# A minibinder for an archaeal CRM domain

The binder covers a surface of a CRM domain-containing protein from a Euryarchaeota archaeon, where loops carrying hydrophobic side chains lie beside a largely polar helical face. All structures and binding effects described here come from computation, not experiment.

Target sequence: MSKIPLDIQKLANSRDFQPSVRIGKSGITDSLVQEIDEQLSRKELVKIKINRGLFQRDQIKQVWQHLSTETNSNIVISRGNVCVLWR

Starting binder, 75 residues: QEELLASIFLFLYFQRTAGKLPEYLRAAGFSEEEVREIESLAEEMGGKPFDADDPAAQGMEKYAPKLEELRKELQ

The two are predicted to dock like this:
Amino acid sequence: MSKIPLDIQKLANSRDFQPSVRIGKSGITDSLVQEIDEQLSRKELVKIKINRGLFQRDQIKQVWQHLSTETNSNIVISRGNVCVLWR
Amino acid sequence: QEELLASIFLFLYFQRTAGKLPEYLRAAGFSEEEVREIESLAEEMGGKPFDADDPAAQGMEKYAPKLEELRKELQ
Repeated sequence: MSKIPLDIQKLANSRDFQPSVRIGKSGITDSLVQEIDEQLSRKELVKIKINRGLFQRDQIKQVWQHLSTETNSNIVISRGNVCVLWR
Repeated sequence: QEELLASIFLFLYFQRTAGKLPEYLRAAGFSEEEVREIESLAEEMGGKPFDADDPAAQGMEKYAPKLEELRKELQ
């Protein structure tokens, strides 16, 4: 079964790995999905942060699953308002 | 109540983006008129953070129990 490589998991957990996509009051838009897809084509790993106070925890899980599906990527880490996608 | 509606709106918006929302609504037993109304309400709210004061939130209340069942089935 294909699984996330160990070196990818270590990079995703790195303290130096900063979010490159932020989700604000505009929410989940087609432009946001397109930006994430473009970054994944260049970097393979993308760290996303949702600004606080915009979504509840259950909704945040839905957001991560949706973004993973729409960008055909894997969720490496999902923790609070932060997610790392890999493709 | 508000939490439930917020989750329903995101679910509907995500299913609409994937192009499968009318199919799922019809399979759940909604009429064509209900499907159109649900889609219109979901589009008004969009993928934005939930706003309970939006008229779309009030209009969605009558559909919420059945939509929650649909959401649970598709997870």

The binder's first helix lays Glu3, Leu10 and Phe14 against the target. In a binder loop, Pro49 covers a hydrophobic patch and Gly47 makes a backbone hydrogen bond to target Ile28, while binder Arg71 forms a salt bridge with target Asp58. Each trial mutates the baseline, meaning the best design so far, and mutated positions always belong to the binder.

## Pro49 to Ala

What happens when Pro49 becomes Ala? Predicted binding is reduced, so the starting design remains the baseline. Proline rests against target Leu54 and Phe55, whereas the alanine variant has no reliable placement on the target. The ring probably supplies both a fitted nonpolar surface and a restraint on the loop's backbone.

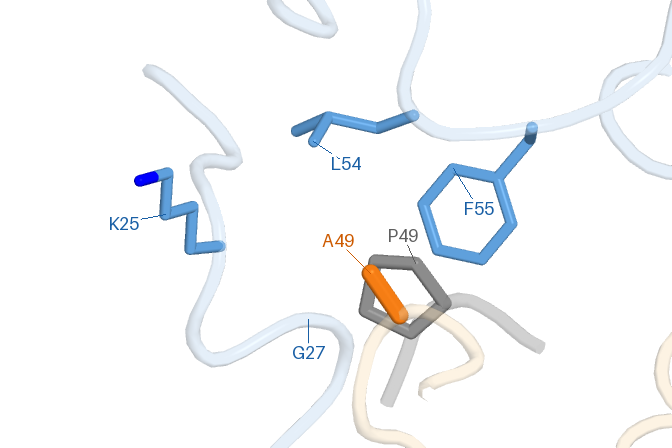
Pro49 to Ala near target Leu54 and Phe55, with the old side chain gray, the new one orange and target residues blue. These views use one predicted model apiece and draw its polar contacts as dashes; the text goes by what most predictions agree on, which may be fewer bonds.

## Leu10 to Pro

How does the first helix respond to changing Leu10 to Pro? The predicted effect is negative, and the mutation is dropped. Leucine lies against target Phe55 and Gln59; with proline, the docking becomes uncertain. Proline lacks leucine's reach and the backbone NH a helix needs, so both packing and helix shape may suffer.

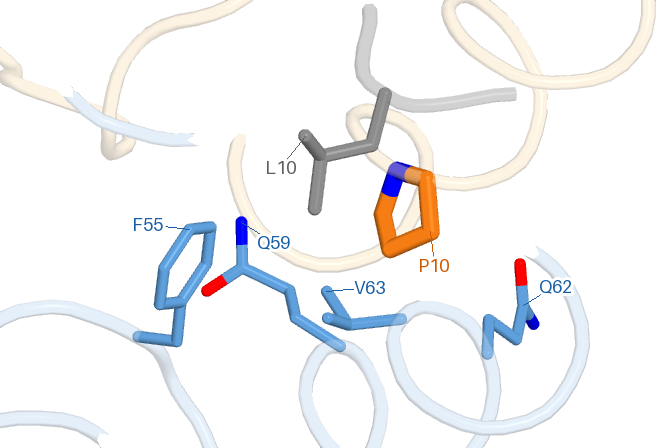
Leu10 to Pro, with target Phe55, Gln59, Gln62 and Val63.

## Ser7 to Ala

What follows from replacing Ser7 with Ala? Predicted binding is reduced, and serine stays. This first-helix residue only grazes target Asp58, Gln59 and Gln62, yet the variant has no dependable binding position. Such light contacts do not explain the result, though a hydroxyl may suit these polar neighbours.

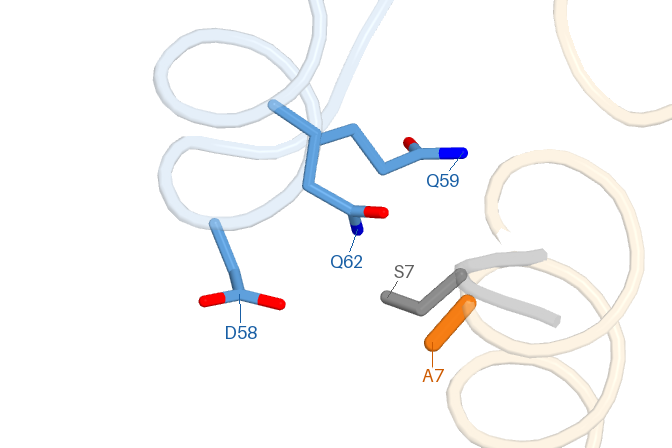
Ser7 to Ala beside target Asp58, Gln59 and Gln62.

## Phe14 to His

What does exchanging Phe14 for His do? Predicted binding is greatly improved, and this becomes the baseline. Phenylalanine sits against target Ile28, Gln62, Val63 and His66. Histidine instead hydrogen-bonds to target His66 and touches Thr69.

Further along the same helix, binder Ala6 gains contact with target Gln59, and Ser7 gains hydrogen bonds to target Gln59 and Gln62. The smaller, polar ring seems to let the whole helix settle more favorably against this face.

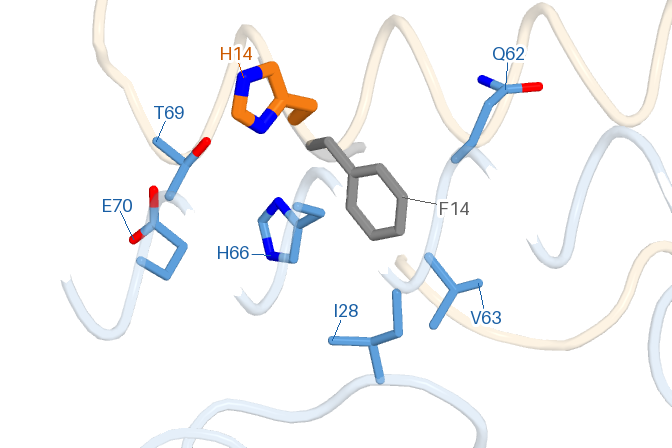
Phe14 to His among target Ile28, Gln62, Val63, His66 and Thr69.

## Ser7 to Tyr, Leu10 to Phe, Tyr13 to Leu

How do Ser7 to Tyr, Leu10 to Phe and Tyr13 to Leu fare together? The predicted effect is strongly negative, and none is kept. In the baseline, Ser7 bonds to the two target glutamines, and Leu10 nestles against them and Phe55. Tyr13 touches target Ile28 and His66 and hydrogen-bonds to the Ile28 backbone.

No convincing complex emerges for the variant. Two new rings may crowd the interface, and leucine lacks tyrosine's hydroxyl, but these effects cannot be separated.

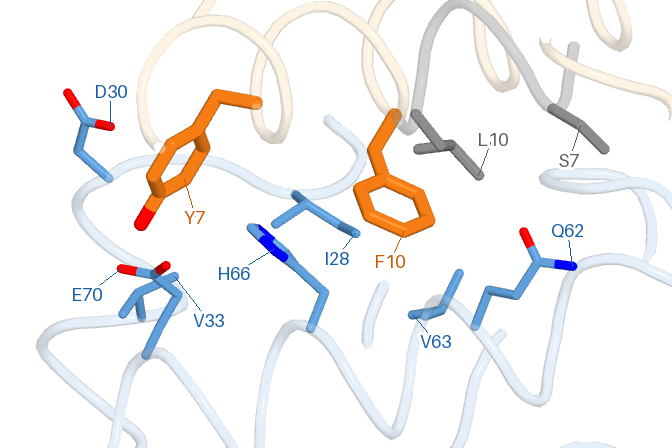
Leu10 to Phe and Ser7 to Tyr, with target residues including Ile28, Gln62, Val63 and His66.

## Glu3 to Asp, Thr17 to Lys, Glu44 to Ala

What comes of combining Glu3 to Asp, Thr17 to Lys and Glu44 to Ala? Predicted binding is improved, and all three enter the baseline. Asp3 gives up glutamate's contact with target Gln56, keeps a backbone hydrogen bond to Gln59 and adds another bond to it, although it lies near the like charge of target Asp58.

Lys17 retains threonine's contact with target His66 and adds a salt bridge to Asp30. Position 44, in the third helix, has no lasting target contact either way. The new polar pairings plausibly help, but no single mutation can be credited.

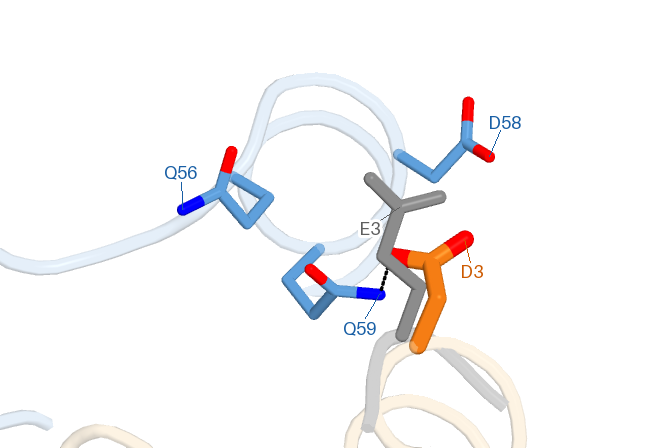
Glu3 to Asp beside target Gln56, Asp58 and Gln59.

## Ser7 to Lys, Leu10 to Phe, Phe11 to Trp

What is the result of Ser7 to Lys, Leu10 to Phe and Phe11 to Trp? Predicted binding is sharply reduced, leaving the baseline as it is. The mutations replace Ser7's hydrogen-bonding hydroxyl, alter Leu10's packing and enlarge a residue that only brushes target Gln62. The variant cannot be placed with confidence, perhaps because this closely fitted helix has no room for the combined bulk.

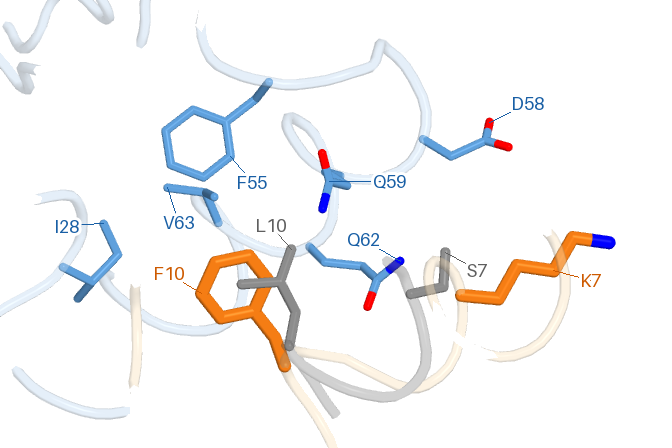
Leu10 to Phe and Ser7 to Lys, with target residues including Phe55, Gln59 and Gln62.

## Asp3 to Gln, Ala6 to Ser, Pro49 to Ile

Where do Asp3 to Gln, Ala6 to Ser and Pro49 to Ile lead? The predicted effect is large and negative, so the set is discarded. Baseline Asp3 and Ala6 both engage target Gln59, while Pro49 now meets target Lys25 as well as Leu54 and Phe55. Glutamine removes the like charge near Asp58, yet the variant finds no trustworthy pose. Losing proline could contribute, but is not isolated here.

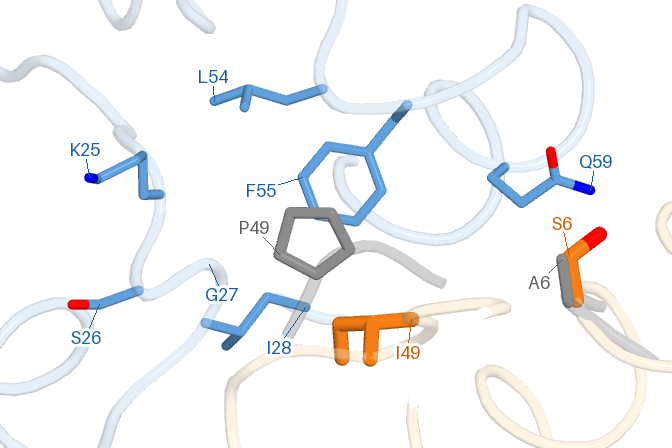
Pro49 to Ile and Ala6 to Ser, laid onto the earlier design's pose near target Lys25, Leu54, Phe55 and Gln59.

## Pro49 to Gly

How does Pro49 to Gly perform alone? Predicted binding is greatly reduced, and proline is retained. Glycine has no side chain to set against target Lys25, Leu54 and Phe55, and the binder's position becomes uncertain. As with alanine, lost packing and a looser loop are likely causes.

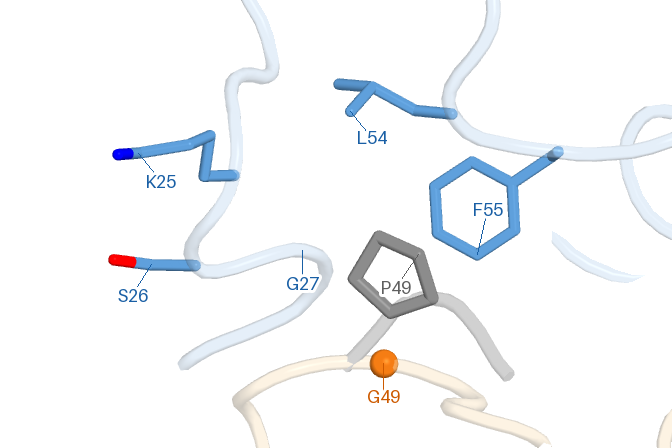
Pro49 to Gly, laid onto the earlier design's pose beside target Lys25, Leu54 and Phe55.

## Ala6 to Tyr, Leu10 to Val, Pro49 to Ile

What do Ala6 to Tyr, Leu10 to Val and Pro49 to Ile do jointly? Their predicted effect is strongly negative, and the baseline stands. No credible arrangement replaces the original packing. Tyrosine may crowd target Gln59, valine may fall short of Phe55, and isoleucine, though hydrophobic, cannot restrain a backbone as proline does. Each one's share is unknown.

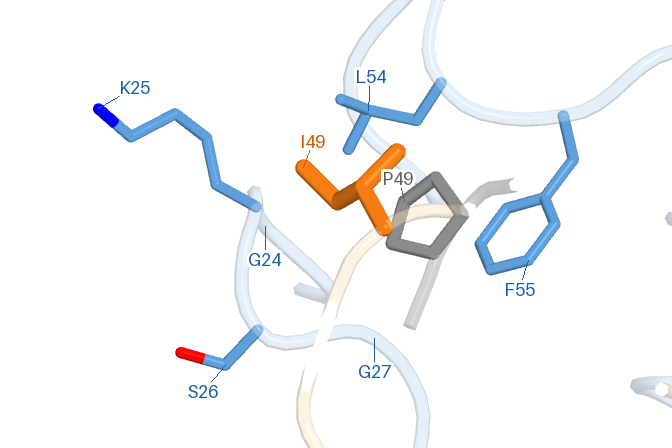
Pro49 to Ile, laid onto the earlier design's pose near target Lys25, Leu54 and Phe55.

## Gln1 to Ser

What happens if Gln1 becomes Ser? Predicted binding is improved, and Ser1 is carried forward. Neither residue at this chain end holds a steady contact with the target, so contacts do not account for the gain.

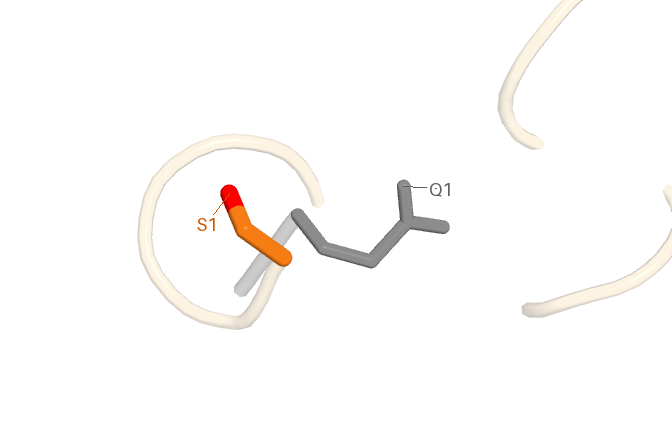
Gln1 to Ser, with no target residue close enough to draw.

## Ala28 to Lys

What effect does binder Ala28 to Lys have? Predicted binding is essentially unchanged, and alanine stays. At this second-helix position neither side chain engages the target, so the added charge apparently has no partner there.

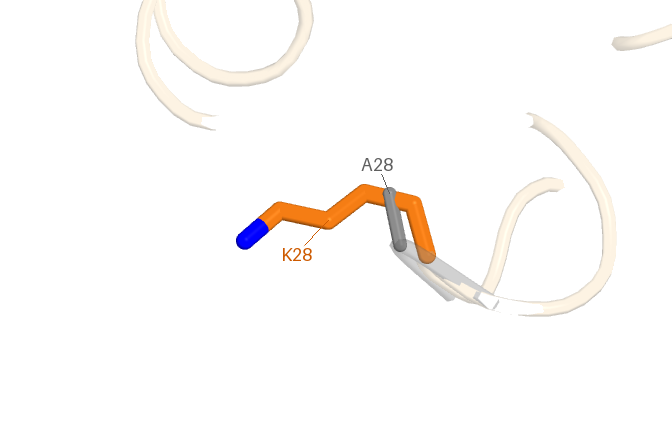
Binder Ala28 to Lys, with no target residue near enough to show.

## Ser7 to Asn, Tyr13 to Met, Pro49 to Asp

How does the design take Ser7 to Asn, Tyr13 to Met and Pro49 to Asp? Predicted binding is much reduced, and all three are dropped. The variant lacks a well-defined pose. Asparagine may not reproduce serine's bonding geometry, methionine lacks tyrosine's hydroxyl for the target Ile28 backbone, and aspartate brings charge toward target Leu54 and Phe55. Any of these could contribute.

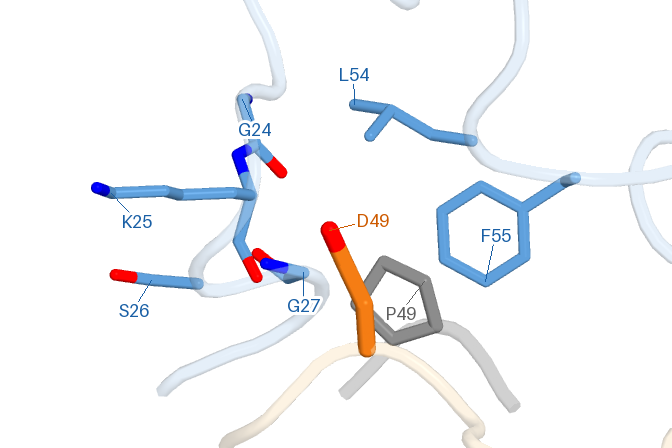
Pro49 to Asp, laid onto the earlier design's pose beside target Lys25, Leu54 and Phe55.

## Leu4 to Glu, Pro22 to Ala, Glu23 to Ser

What results from Leu4 to Glu, Pro22 to Ala and Glu23 to Ser? The predicted effect is positive, making this the new baseline. Position 4 in the first helix and positions 22 and 23 in the second make no persistent target contacts before or after. An effect on the binder's own fold is possible, but the interface offers no explanation.

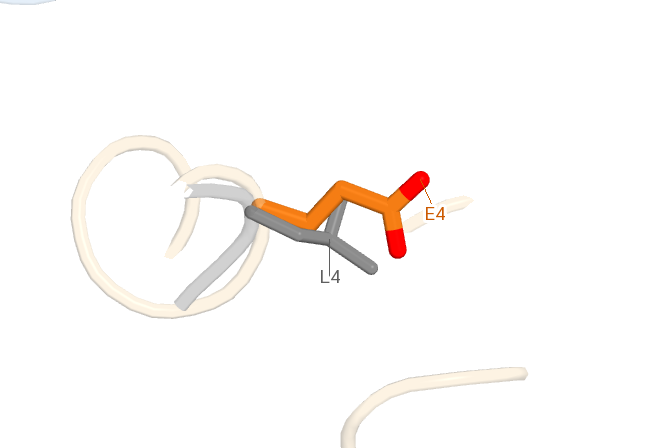
Leu4 to Glu, with no target residue within drawing range.

## Ala28 to Lys

How does binder Ala28 to Lys fare in this baseline? Predicted binding is again about the same, and the mutation is not adopted. As before, neither residue forms a stable contact with the target.

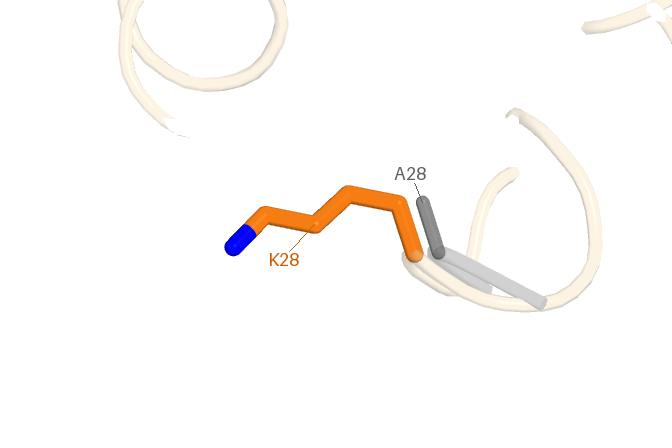
Binder Ala28 to Lys, with no target residue close enough to appear.

## Glu73 to Gln

What does Glu73 to Gln do? Predicted binding is effectively unchanged, so glutamate remains. This fourth-helix position has no consistent target contact in either form, which may be why its charge matters little.

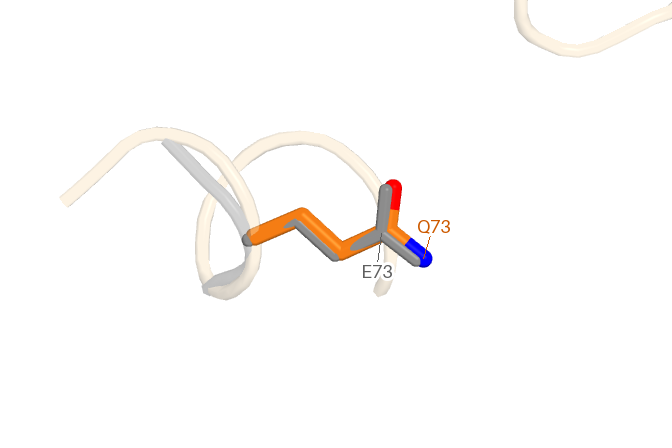
Glu73 to Gln, with no target residue near enough to draw.

## The resulting design

The best design carries Ser1, Asp3, Glu4, His14, Lys17, Ala22, Ser23 and Ala44. Its predicted binding is greatly improved over the start, and its modelled interface is confident.

Final sequence: SEDELASIFLFLYHQRKAGKLASYLRAAGFSEEEVREIESLAEAMGGKPFDADDPAAQGMEKYAPKLEELRKELQ

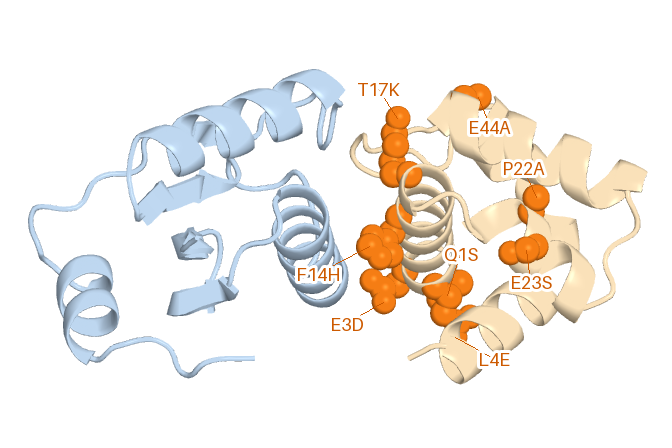
The whole final complex, with the target pale blue, the binder pale orange and side chains that differ from the start as orange spheres.

## What this target wants

The predictions favor a helix with compact, mostly polar contacts along the target's helical face. Binder Asp3, Ala6 and Ser7 gather around target Gln59, with Ser7 also bonding to Gln62 and Leu10 supplying nonpolar contact with Phe55. Position 14 does much better with histidine, which bonds to target His66, than with phenylalanine. Lys17 pairs with target Asp30, though its benefit, like that of Asp3, is seen only in combination.

At the target's loops, the favored design holds Ile28 through hydrogen bonds from binder Tyr13 and the Gly47 backbone, and sets Pro49 against Lys25, Leu54 and Phe55. The predictions argue against replacing Pro49 or Ser7, putting proline at position 10, or enlarging several contact residues of the first helix at once.